Fitting a nanobody to a bacterial peptidyl-prolyl cis-trans isomerase

The site on this bacterial peptidyl-prolyl cis-trans isomerase posed a problem of mixed chemistry. Aromatic and aliphatic side chains lay among lysines, aspartates and an arginine, so a binder had to cover greasy surface without stranding the charges beside it. All structures and binding outcomes described here were computed, and none was measured.

The target sequence: MKQLLATLILVFTLACPTLAQDGPRVLIETNKGDILLALDAKTAPKTVANFLRYVESGLYNGTIFHRVIKGFMIQGGGMTGDMQPKPTQAPVINEADNGLKNKVGTIAMARTQDPHSATSQFFINVADNAFLDHKAKSPPGWGYCVFGKVIEGMDVVRAIEKVDTMAKAGHIDVPNTPVVIKRASLASDTTAGEKTSDSQKEKKK

The starting nanobody: QVQLVETGGGLVQPGGSLRLSCTASGFDVEDYSLTWYRQAPGKQRELVAVIDPDDRTYNYTDSVRGRFTISRDNTKNMVYLQMNSLKPEDTAVYYCNVAMGDSWGQGTQVTVSS

Computed backbone of the complex, before any changes:
């Protein structure tokens, strides 16, 4: 009895949290502040690879959060401030059957009604949106693929959530003042939170 | 074609009731999570209510808690918002959609005033 309790305590300290989350990190710099993402490349490998290709190509730079719905989500990464779509590559398969849930602070791929149509657009959940989760391999049941979470800057996400919105260029829920992704960039696991301008020059290839 | 048509809005006195309807075509409401939103003059759109295929409801505003009920009728392919004990702050255009949908109807105007 008492030795089983000691074994359970040991399992708690060794098994669960120490093997988590050494996946890629992405810094999204906005005119409202910075958002740091931890991506789950193990659980959503094709989705994370797709997202990182757009990060590395610079596609997200100069795009906006063009759809903001209070109490629900903030969506961006597909359009510039004049509501013009940026060109994208082929769609990525929907990995929403991976067990990740649309909880507050998670990032997921936006798409059309075709479950396998996601390209560059993503959204960040500002509530627990279980109705977006995978239920079945069917068009209504596929859900939306979570591929990471906000680890710093949830206050920035909340500030974006609360901006005034308008109809613009045939879209609704568009922020009145554009919320601009100035840059999205890969952050190193070993250099998270550490940066100087001179060190960044040294990393260029 | 996915289409959503909101009806049932109107002018009502404070304390009154309205039932909003959303007629869907191009998909079966029983298979999707359906949402009601509202947008008051000069304010951002906000999520009011959601119903999922398991008939669980979630995510409505604190000011409507206990007063608004989302439901659906799968045989008529319709979604409803029952609005009771209406207040002037409920004045808005109300919209229905599928979750994450990008096809919007014209909405239906609800005006609560004496």
């Amino acid at each position: 009895m008492k030795q089983l309790l000691a074994t359970l305590i040991l399992v708690f300290t060794l098994a669960c949290p120490t093997l988590a989350q050494d996946g890629p990190r992405v810094l999204i710099e906005t005119n409202k502040g910075d958002i740091l993402l931890a991506l789950d490349a193990k659980t959503a490998p094709k989705t994370v690879a797709n997202f990182l290709r757009y990060v590395e190509s610079g596609l997200y730079n100069g795009t906006i959060f063009h759809r903001v719905i209070k109490g629900f989500m903030i969506q961006g990464g597909g359009m510039t401030g004049d509501m013009q779509p940026k060109p994208t590559q082929a769609p990525v398969i929907n990995e929403a059957d991976n067990g990740l849930k649309n909880k507050v602070g998670t990032i997921a791929m936006a798409r059309t009604q075709d479950p396998h149509s996601a390209t560059s657009q993503f959204f960040i959940n500002v509530a627990d949106n279980a109705f977006l989760d995978h239920k079945a391999k069917s068009p209504p049941g596929w859900g939306y693929c979570v591929f990471g979470k906000v680890i710093e800057g949830m206050d920035v996400v909340r500030a974006i959530e609360k901006v005034d919105t308008m109809a613009k260029a045939g879209h609704i829920d568009v922020p009145n003042t554009p919320v601009v992704i100035k840059r999205a960039s890969l952050a190193s696991d070993t250099t998270a939170g550490e940066k100087t301008s001179d060190s960044q020059k040294e990393k260029k290839k | 074609q996915v289409q959503l048509v909101e009806t049932g809005g109107g002018l009502v006195q404070p304390g009154g009731s309205l039932r909003l309807s959303c007629t869907a075509s191009g998909f079966d409401v029983e298979d999707y999570s359906l949402t009601w939103y509202r947008q008051a003059p000069g304010k951002q759109r906000e999520l009011v209510a959601v119903i999922d295929p398991d008939d669980r409801t979630y995510n409505y505003t604190d000011s409507v808690r206990g007063r608004f009920t989302i439901s659906r009728d799968n045989t008529k392919n319709m979604v409803y918002l029952q609005m009771n004990s209406l207040k002037p702050e409920d004045t808005a255009v109300y919209y229905c959609n599928v979750a994450m949908g990008d096809s919007w109807g014209q909405g239906t105007q609800v005006t609560v005033s004496s």

Both chains are numbered sequentially, without an antibody scheme. In the starting model, the binder's CDR3 set Met100 among target Phe72, Met73, Phe123, Leu132 and Tyr144, with backbone hydrogen bonds to Arg67. CDR1 lay against target Pro140, all three CDRs met Phe131, and framework Arg45 formed a salt bridge with target Asp173. Each mutant was built on the best design so far, the incumbent, and compared with it. Substitutions always refer to the binder.

The first mutant was Leu34Met, at a CDR1 position with no steady target contact. The binder bearing it was predicted to outperform the starting design and became the incumbent. Met34 made no steady contact either, but framework Leu47 gained a backbone hydrogen bond with target Lys70. Any benefit was probably indirect, perhaps through the nanobody's internal packing.

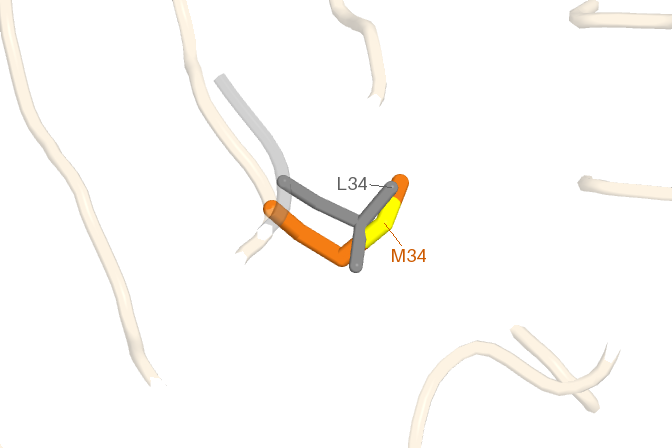
Leu34Met, with no target residue near enough to draw; in the close-ups, old side chains are gray, new ones orange and target residues blue. Dashes in these pictures mark polar contacts in a single prediction; only those that persist from model to model count as bonds in the text.

Ala99Trp/Met100Val changed two CDR3 residues: Ala99 rested on target Phe131, and Met100 reached Phe72, Phe123, Leu132 and Tyr144. The predicted affinity trailed the incumbent's by a wide margin. The mutant could not be placed reliably, leaving no contacts to read. Tryptophan may have crowded the site, or the short, branched valine may have underfilled it.

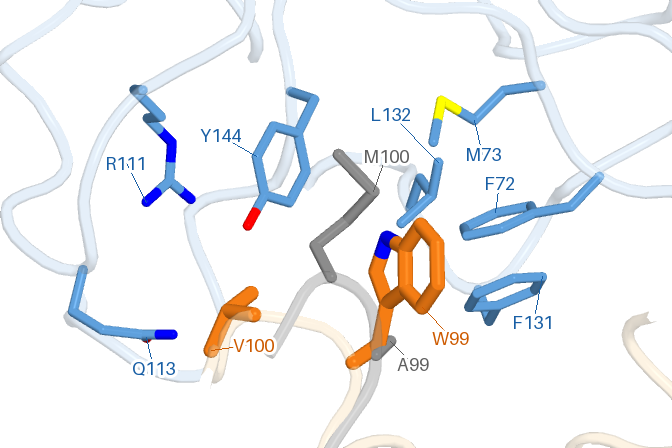
Ala99Trp/Met100Val laid onto the earlier design's pose, near target Phe72, Phe131, Leu132 and Tyr144.

Next came Asp28Asn/Pro53Ile/Ala99Pro/Asp102Glu. Asp28 in CDR1 had no steady contact, Pro53 in CDR2 grazed target Lys135, Ala99 lay on Phe131, and Asp102 in CDR3 grazed Arg67. This variant was a stronger predicted binder, and all four substitutions were carried forward. Pro99 stayed on target Phe131, Glu102 brushed Arg67 and Gln75, Ile53 brushed Pro140 and Gly141, and Asn28 remained free. Met100 traded target Leu132 for Met73. Proline may have stiffened CDR3 while offering its ring to the phenylalanine, though no single change could take the credit.

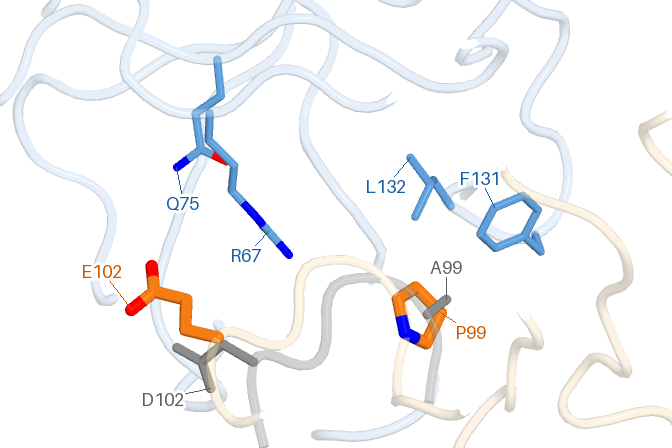
Ala99Pro and Asp102Glu with target Arg67, Gln75, Phe131 and Leu132.

Val98Ser altered a CDR3 residue that only skimmed target Gln113. The mutant underperformed the incumbent in the model. Ser98 had no steady contact, and although binder Tyr60 gained a hydrogen bond to target Asn129, Tyr32 left Pro140, Tyr37 left Phe72, and Met100 lost its backbone bond to Arg67. Such scattered losses suggested that valine helped support the binding loops.

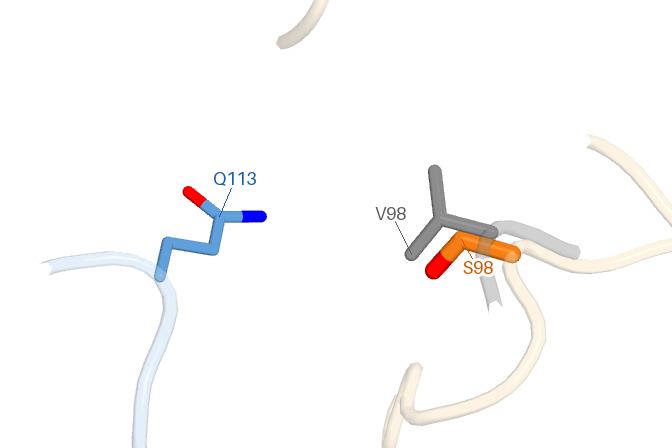
Val98Ser beside target Gln113.

Tyr32Phe/Glu102Gly removed the hydroxyl from a CDR1 ring lying on target Pro140, and the side chain that brushed Arg67 and Gln75. The computed affinity fell below the incumbent's. Phe32 now only grazed the proline, Gly102 made no steady contact, and binder Tyr37 lost target Phe72. A looser ring, a more flexible CDR3 or the loss of an acid near the arginine could each have contributed.

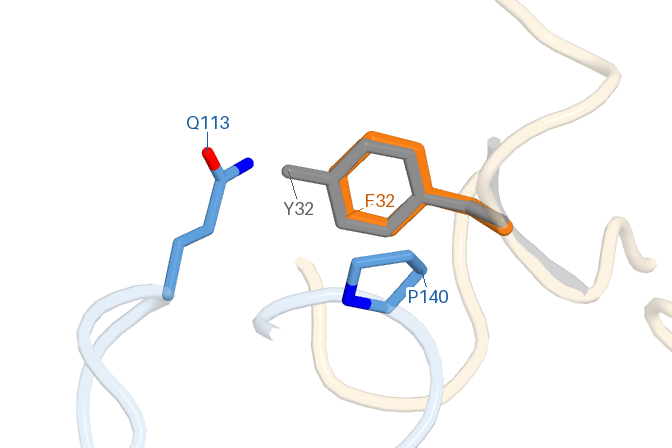
Tyr32Phe with target Gln113 and Pro140.

In Glu30Arg/Asp31Asn, both in CDR1, the old Glu30 had no steady partner and Asp31 leaned on target Pro140. The variant was predicted to be a roughly equivalent binder, and the incumbent stayed. Arg30 found no partner and Asn31 kept the proline contact, so charge seemed to matter little at this edge. Binder Tyr37 again lost target Phe72, which argued against that contact being decisive.

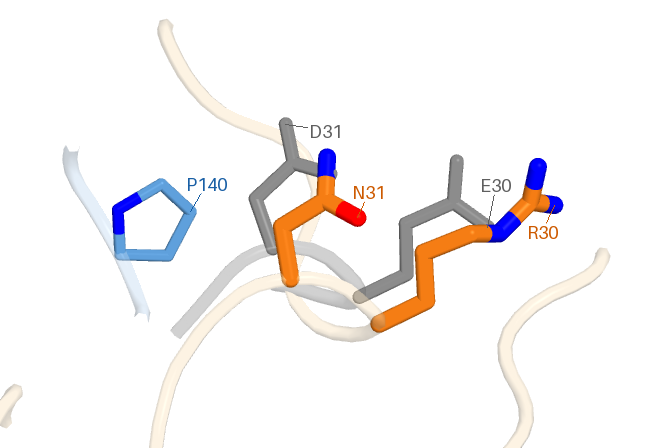
Glu30Arg/Asp31Asn near target Pro140.

Tyr32Thr/Pro99Met replaced the rings that sat on target Pro140 and Phe131, respectively. The binder bearing this pair was predicted to underperform the incumbent badly. Met99 reached target Phe131, Leu132 and Tyr144, but Thr32 and its neighbor Asp31 both lost Pro140. Threonine was probably too short to bridge the gap, and the extra reach at 99 may have come at the price of loop rigidity.

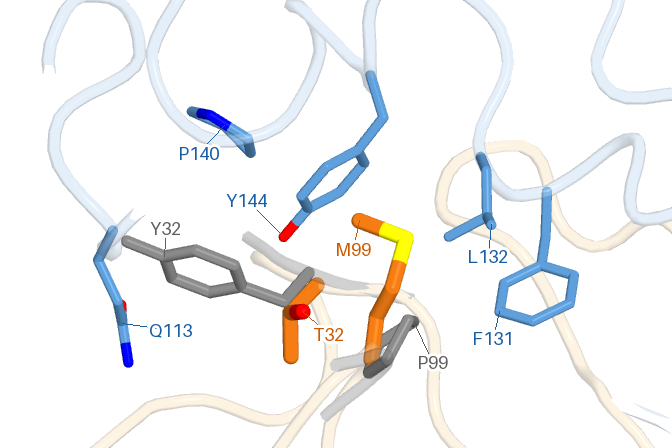
Tyr32Thr/Pro99Met with target Phe131, Leu132, Pro140 and Tyr144.

Asp54Leu/Tyr58Asp/Pro99Tyr/Gly101Ala spanned CDR2 and CDR3. Asp54 had a salt bridge with target Lys135, Tyr58 grazed Ala130, Pro99 lay on Phe131, and the Gly101 backbone bonded to Arg67. The modelled affinity trailed that of the incumbent. Tyr99 left target Phe131 for Leu132, Tyr144 and a hydrogen bond to the Gly143 backbone; Ala101 kept the Arg67 bond, and Asp58 had no steady contact. Leu54 and binder Asp52 both touched target Lys135, but neither formed a salt bridge. Losing that charge pairing was one plausible cost, and losing the proline another.

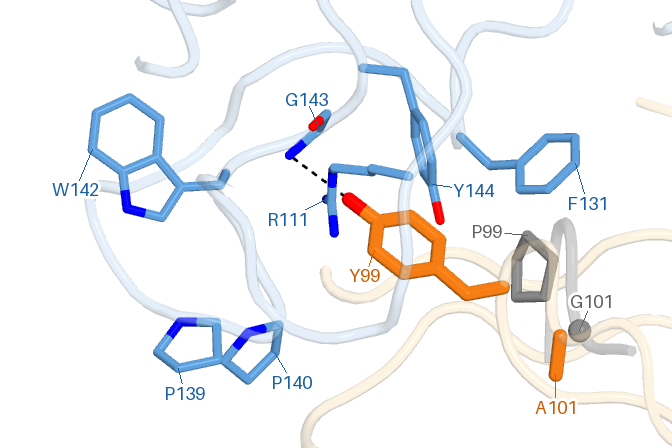
Pro99Tyr and Gly101Ala with target Arg111, Phe131, Gly143 and Tyr144.

Asp31Pro/Val50Ile/Asp52Asn/Glu102Met involved all three loops. Asp31 touched target Pro140, Val50 touched Phe131, Asp52 paired with Lys135, and Glu102 brushed Arg67 and Gln75. Set against the incumbent, this was a far weaker predicted binder. No dependable pose emerged, so contacts could not explain the result. Neutralizing the acids near the target's lysine and arginine was one suspect, and a proline distorting CDR1 was another.

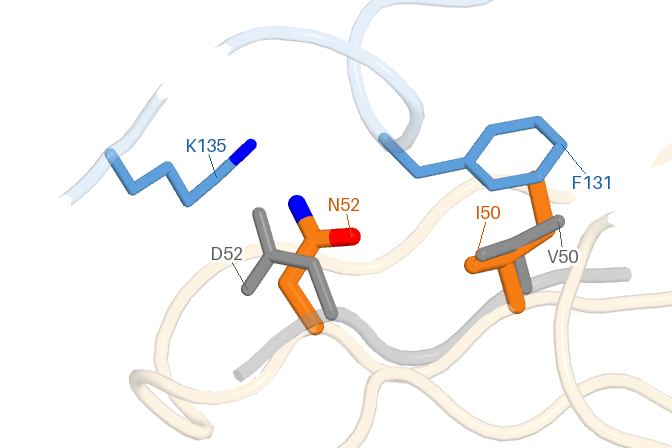
Val50Ile and Asp52Asn near target Phe131 and Lys135.

Tyr32Leu/Ser33Lys/Met100Leu/Gly101Ser followed. Tyr32 lay on target Pro140, Ser33 grazed Phe131, Met100 sat among Phe72, Met73, Phe123 and Tyr144, and the backbones of 100 and 101 bonded to Arg67. The mutant was predicted to underperform the incumbent. Yet Leu100 kept methionine's contacts and added target Leu132, both Arg67 bonds survived, Leu32 held Pro140, and Lys33 bonded to the backbones of Phe131 and Pro140. Binder Asp31 did lose the proline, but the contacts offered little explanation.

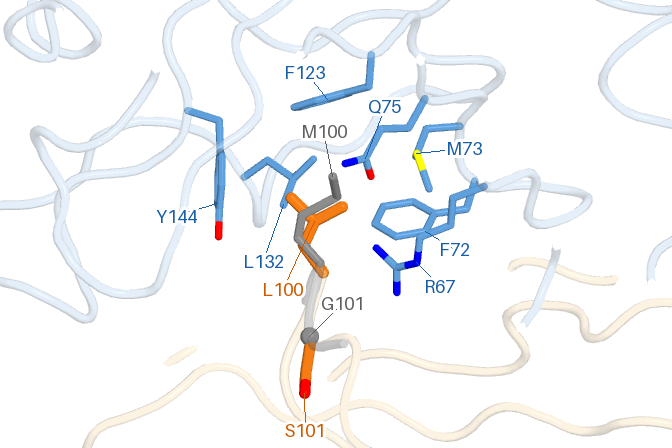
Met100Leu and Gly101Ser with target Arg67, Phe72, Phe123, Leu132 and Tyr144.

Ser33Ala/Arg56Thr changed the CDR1 serine at the fringe of target Phe131 and a CDR2 arginine with no steady contact. The predicted affinity exceeded the incumbent's, and both substitutions were kept. Ala33 still only grazed the phenylalanine and Thr56 remained free, so the contacts did not account for the gain. Shedding a hydroxyl beside an aromatic ring, or a positive charge from the loop facing target Lys135, might have helped.

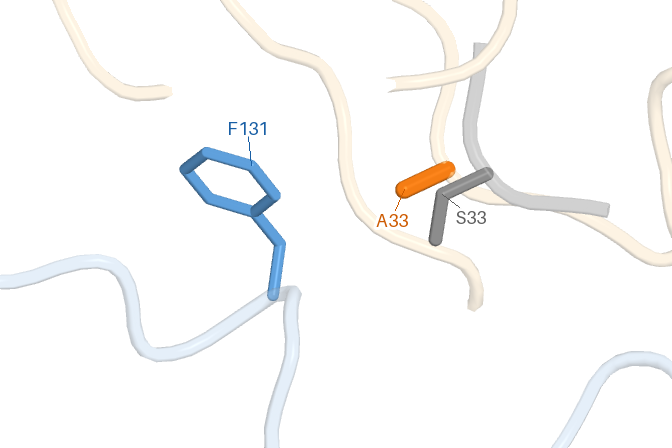
Ser33Ala beside target Phe131.

In Asp52Tyr/Val98Leu/Gly101Thr/Glu102Asn, the old Asp52 touched target Phe131 and paired with Lys135, Val98 skimmed Gln113, Gly101 bonded to Arg67, and Glu102 grazed that arginine. The variant was a much weaker binder in the model. Tyr52 lay on target Ala130 and Phe131 without the salt bridge, Leu98 lost Gln113, and Asn102 brushed Ile172. Thr101 kept its Arg67 bond and met Gln113, but Met100 lost both its own Arg67 bond and Met73. New packing apparently could not offset the lost polar interactions.

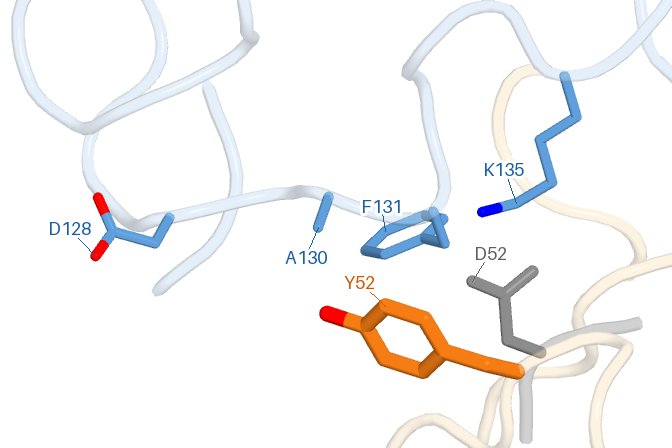
Asp52Tyr with target Asp128, Ala130, Phe131 and Lys135.

Asp31Glu/Tyr58Asp lengthened the acid on target Pro140 and replaced a tyrosine that by now rested on Ala130. The binder bearing it was predicted to outperform the incumbent and took its place. Glu31 kept the proline, while Asp58 had no steady contact. Binder Asn59 took over from Tyr60 in bonding to the target's Asp128 backbone and touching Phe131, suggesting that this stretch had settled differently. Tyr58Asp had also appeared in an earlier losing mutant, a reminder that a group's outcome says little about each member.

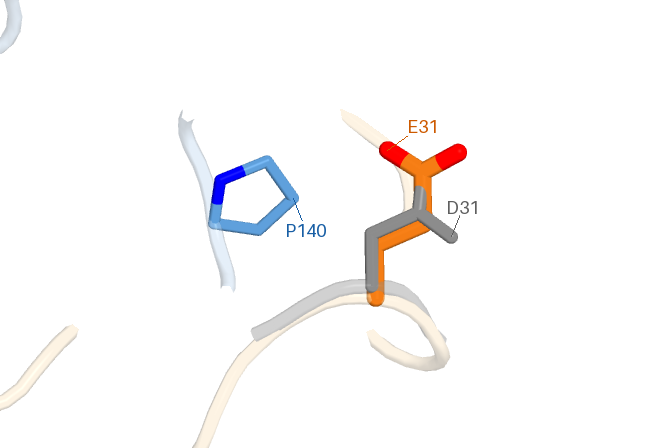
Asp31Glu beside target Pro140.

Asn28Thr/Glu31Asp/Asp54Gly/Pro99Ala restored two starting residues, at 31 on target Pro140 and at 99 on Phe131; Asn28 and Asp54 had no steady contact at this stage. The computed affinity trailed the incumbent's. Both restored residues kept their partners and Thr28 and Gly54 found none, while Ala33, Ile53 and Met100 gained contacts. The contacts thus gave no reason for the drop, though glycine at 54 and alanine at 99 could both have loosened their loops.

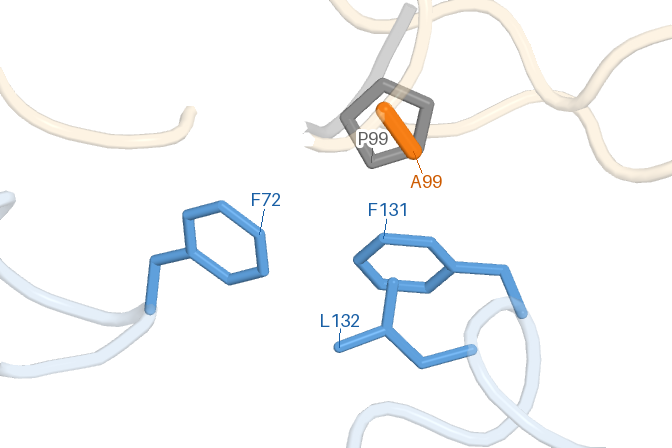
Pro99Ala with target Phe72, Phe131 and Leu132.

Asp52Pro/Pro99Glu changed two residues touching target Phe131, the first also paired with Lys135. This variant was a far weaker predicted binder than the incumbent. Pro52 had no steady contact, Glu99 merely skimmed target Phe131, Pro140 and Tyr144, and binder Asn59 lost Phe131, although Ala33 and Thr35 gained it. Breaking the salt bridge and bringing a carboxylate to a nonpolar patch were both likely penalties.

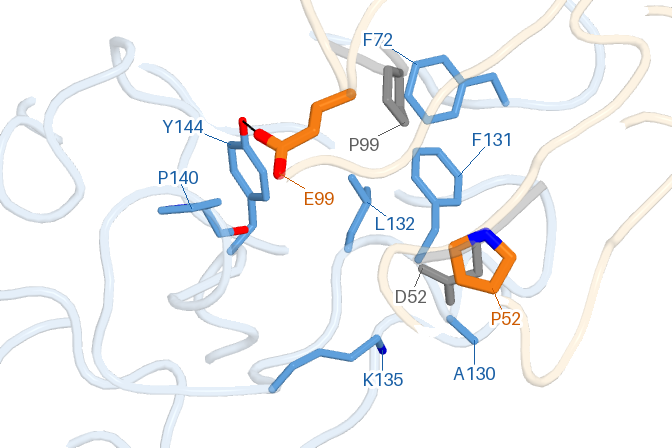
Asp52Pro/Pro99Glu with target Phe72, Phe131, Lys135, Pro140 and Tyr144.

Pro99Thr changed only the proline on target Phe131. The mutant was predicted to underperform the incumbent by a large margin. Thr99 kept that contact and added Leu132, while binder Ile53 gained target Lys135 and Gln44 lost Thr165. With no other substitution present, the loss could be assigned to position 99. Since the local contact survived, proline's value probably lay in its backbone constraint and wholly nonpolar ring, a reading consistent with the other variants there.

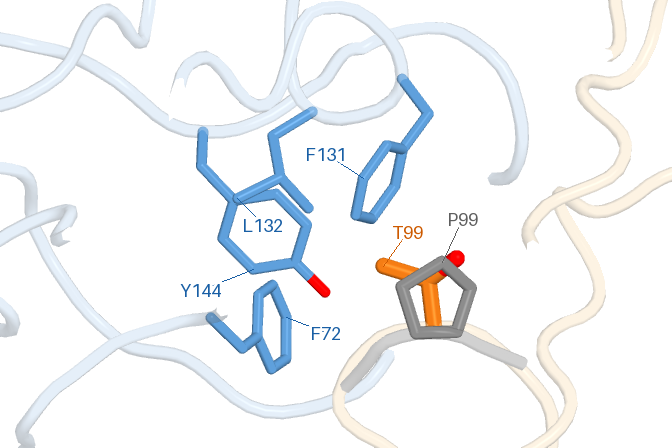
Pro99Thr with target Phe72, Phe131, Leu132 and Tyr144.

Tyr32Asn/Val50Phe/Asn59Leu/Met100Ile replaced four contacting residues. Tyr32 lay on target Pro140, Val50 and Asn59 touched Phe131, Asn59 also bonded to the Asp128 backbone, and Met100 met Phe72, Phe123 and Tyr144. The modelled affinity fell far short of the incumbent's, and the binding pose was too uncertain to interpret. Isoleucine, like valine earlier, branches close to the backbone and may have fitted poorly at 100, but the other three changes could equally have been responsible.

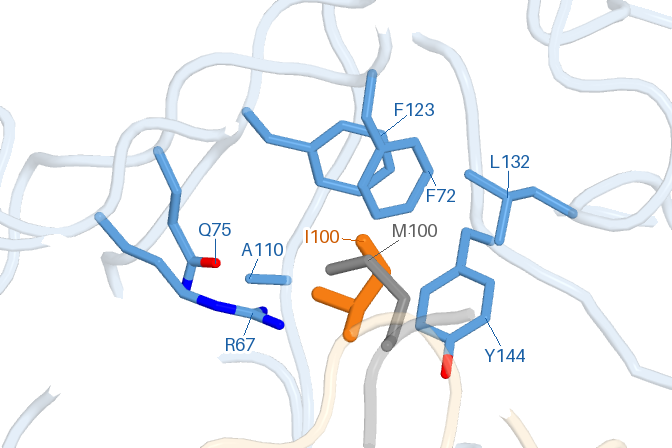
Met100Ile with target Arg67, Phe72, Phe123, Leu132 and Tyr144.

The best design overall was therefore the Asp31Glu/Tyr58Asp mutant, which carried Asp28Asn/Asp31Glu/Ser33Ala/Leu34Met/Pro53Ile/Arg56Thr/Tyr58Asp/Ala99Pro/Asp102Glu relative to the start. It was predicted to bind far better than the starting nanobody, with a confidently modelled interface.

Its sequence: QVQLVETGGGLVQPGGSLRLSCTASGFNVEEYAMTWYRQAPGKQRELVAVIDIDDTTDNYTDSVRGRFTISRDNTKNMVYLQMNSLKPEDTAVYYCNVPMGESWGQGTQVTVSS

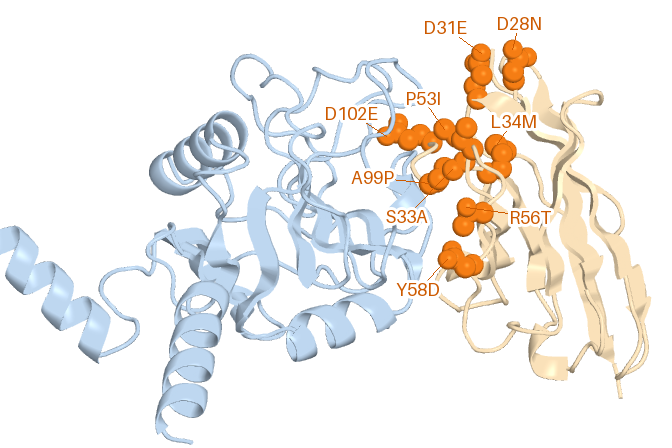
The final complex, with the target pale blue, the binder pale orange and the side chains that differ from the start as orange spheres.

For this target, the predictions favored a CDR3 with valine at 98, proline at 99 against target Phe131, a flexible hydrophobic methionine at 100 among Phe72, Phe123 and Tyr144, and glycine at 101 offering its backbone to Arg67. Around it they favored Tyr32 on target Pro140, small nonpolar residues at 33 and 50 near Phe131, an acid at 52 for Lys135, and Asn59 bonding to the Asp128 backbone. Methionine at 34 helped without touching the target, and charge at 30 and 31 seemed to matter little. The framework contacts, never varied, included Arg45 with target Asp173, the Arg45 and Leu47 backbones with Lys70, Tyr37 with Ile69, and Trp104 with Ile172.

The predictions disfavored serine at 98 and threonine at 99, each tested alone. On the weaker evidence of combined substitutions, they also disfavored other replacements of Pro99, valine or isoleucine at 100, and giving up Tyr32 or Asp52. Extra contacts often came with weaker predicted binding, so the models appeared to favor well-supported loops and matched charges over added bulk.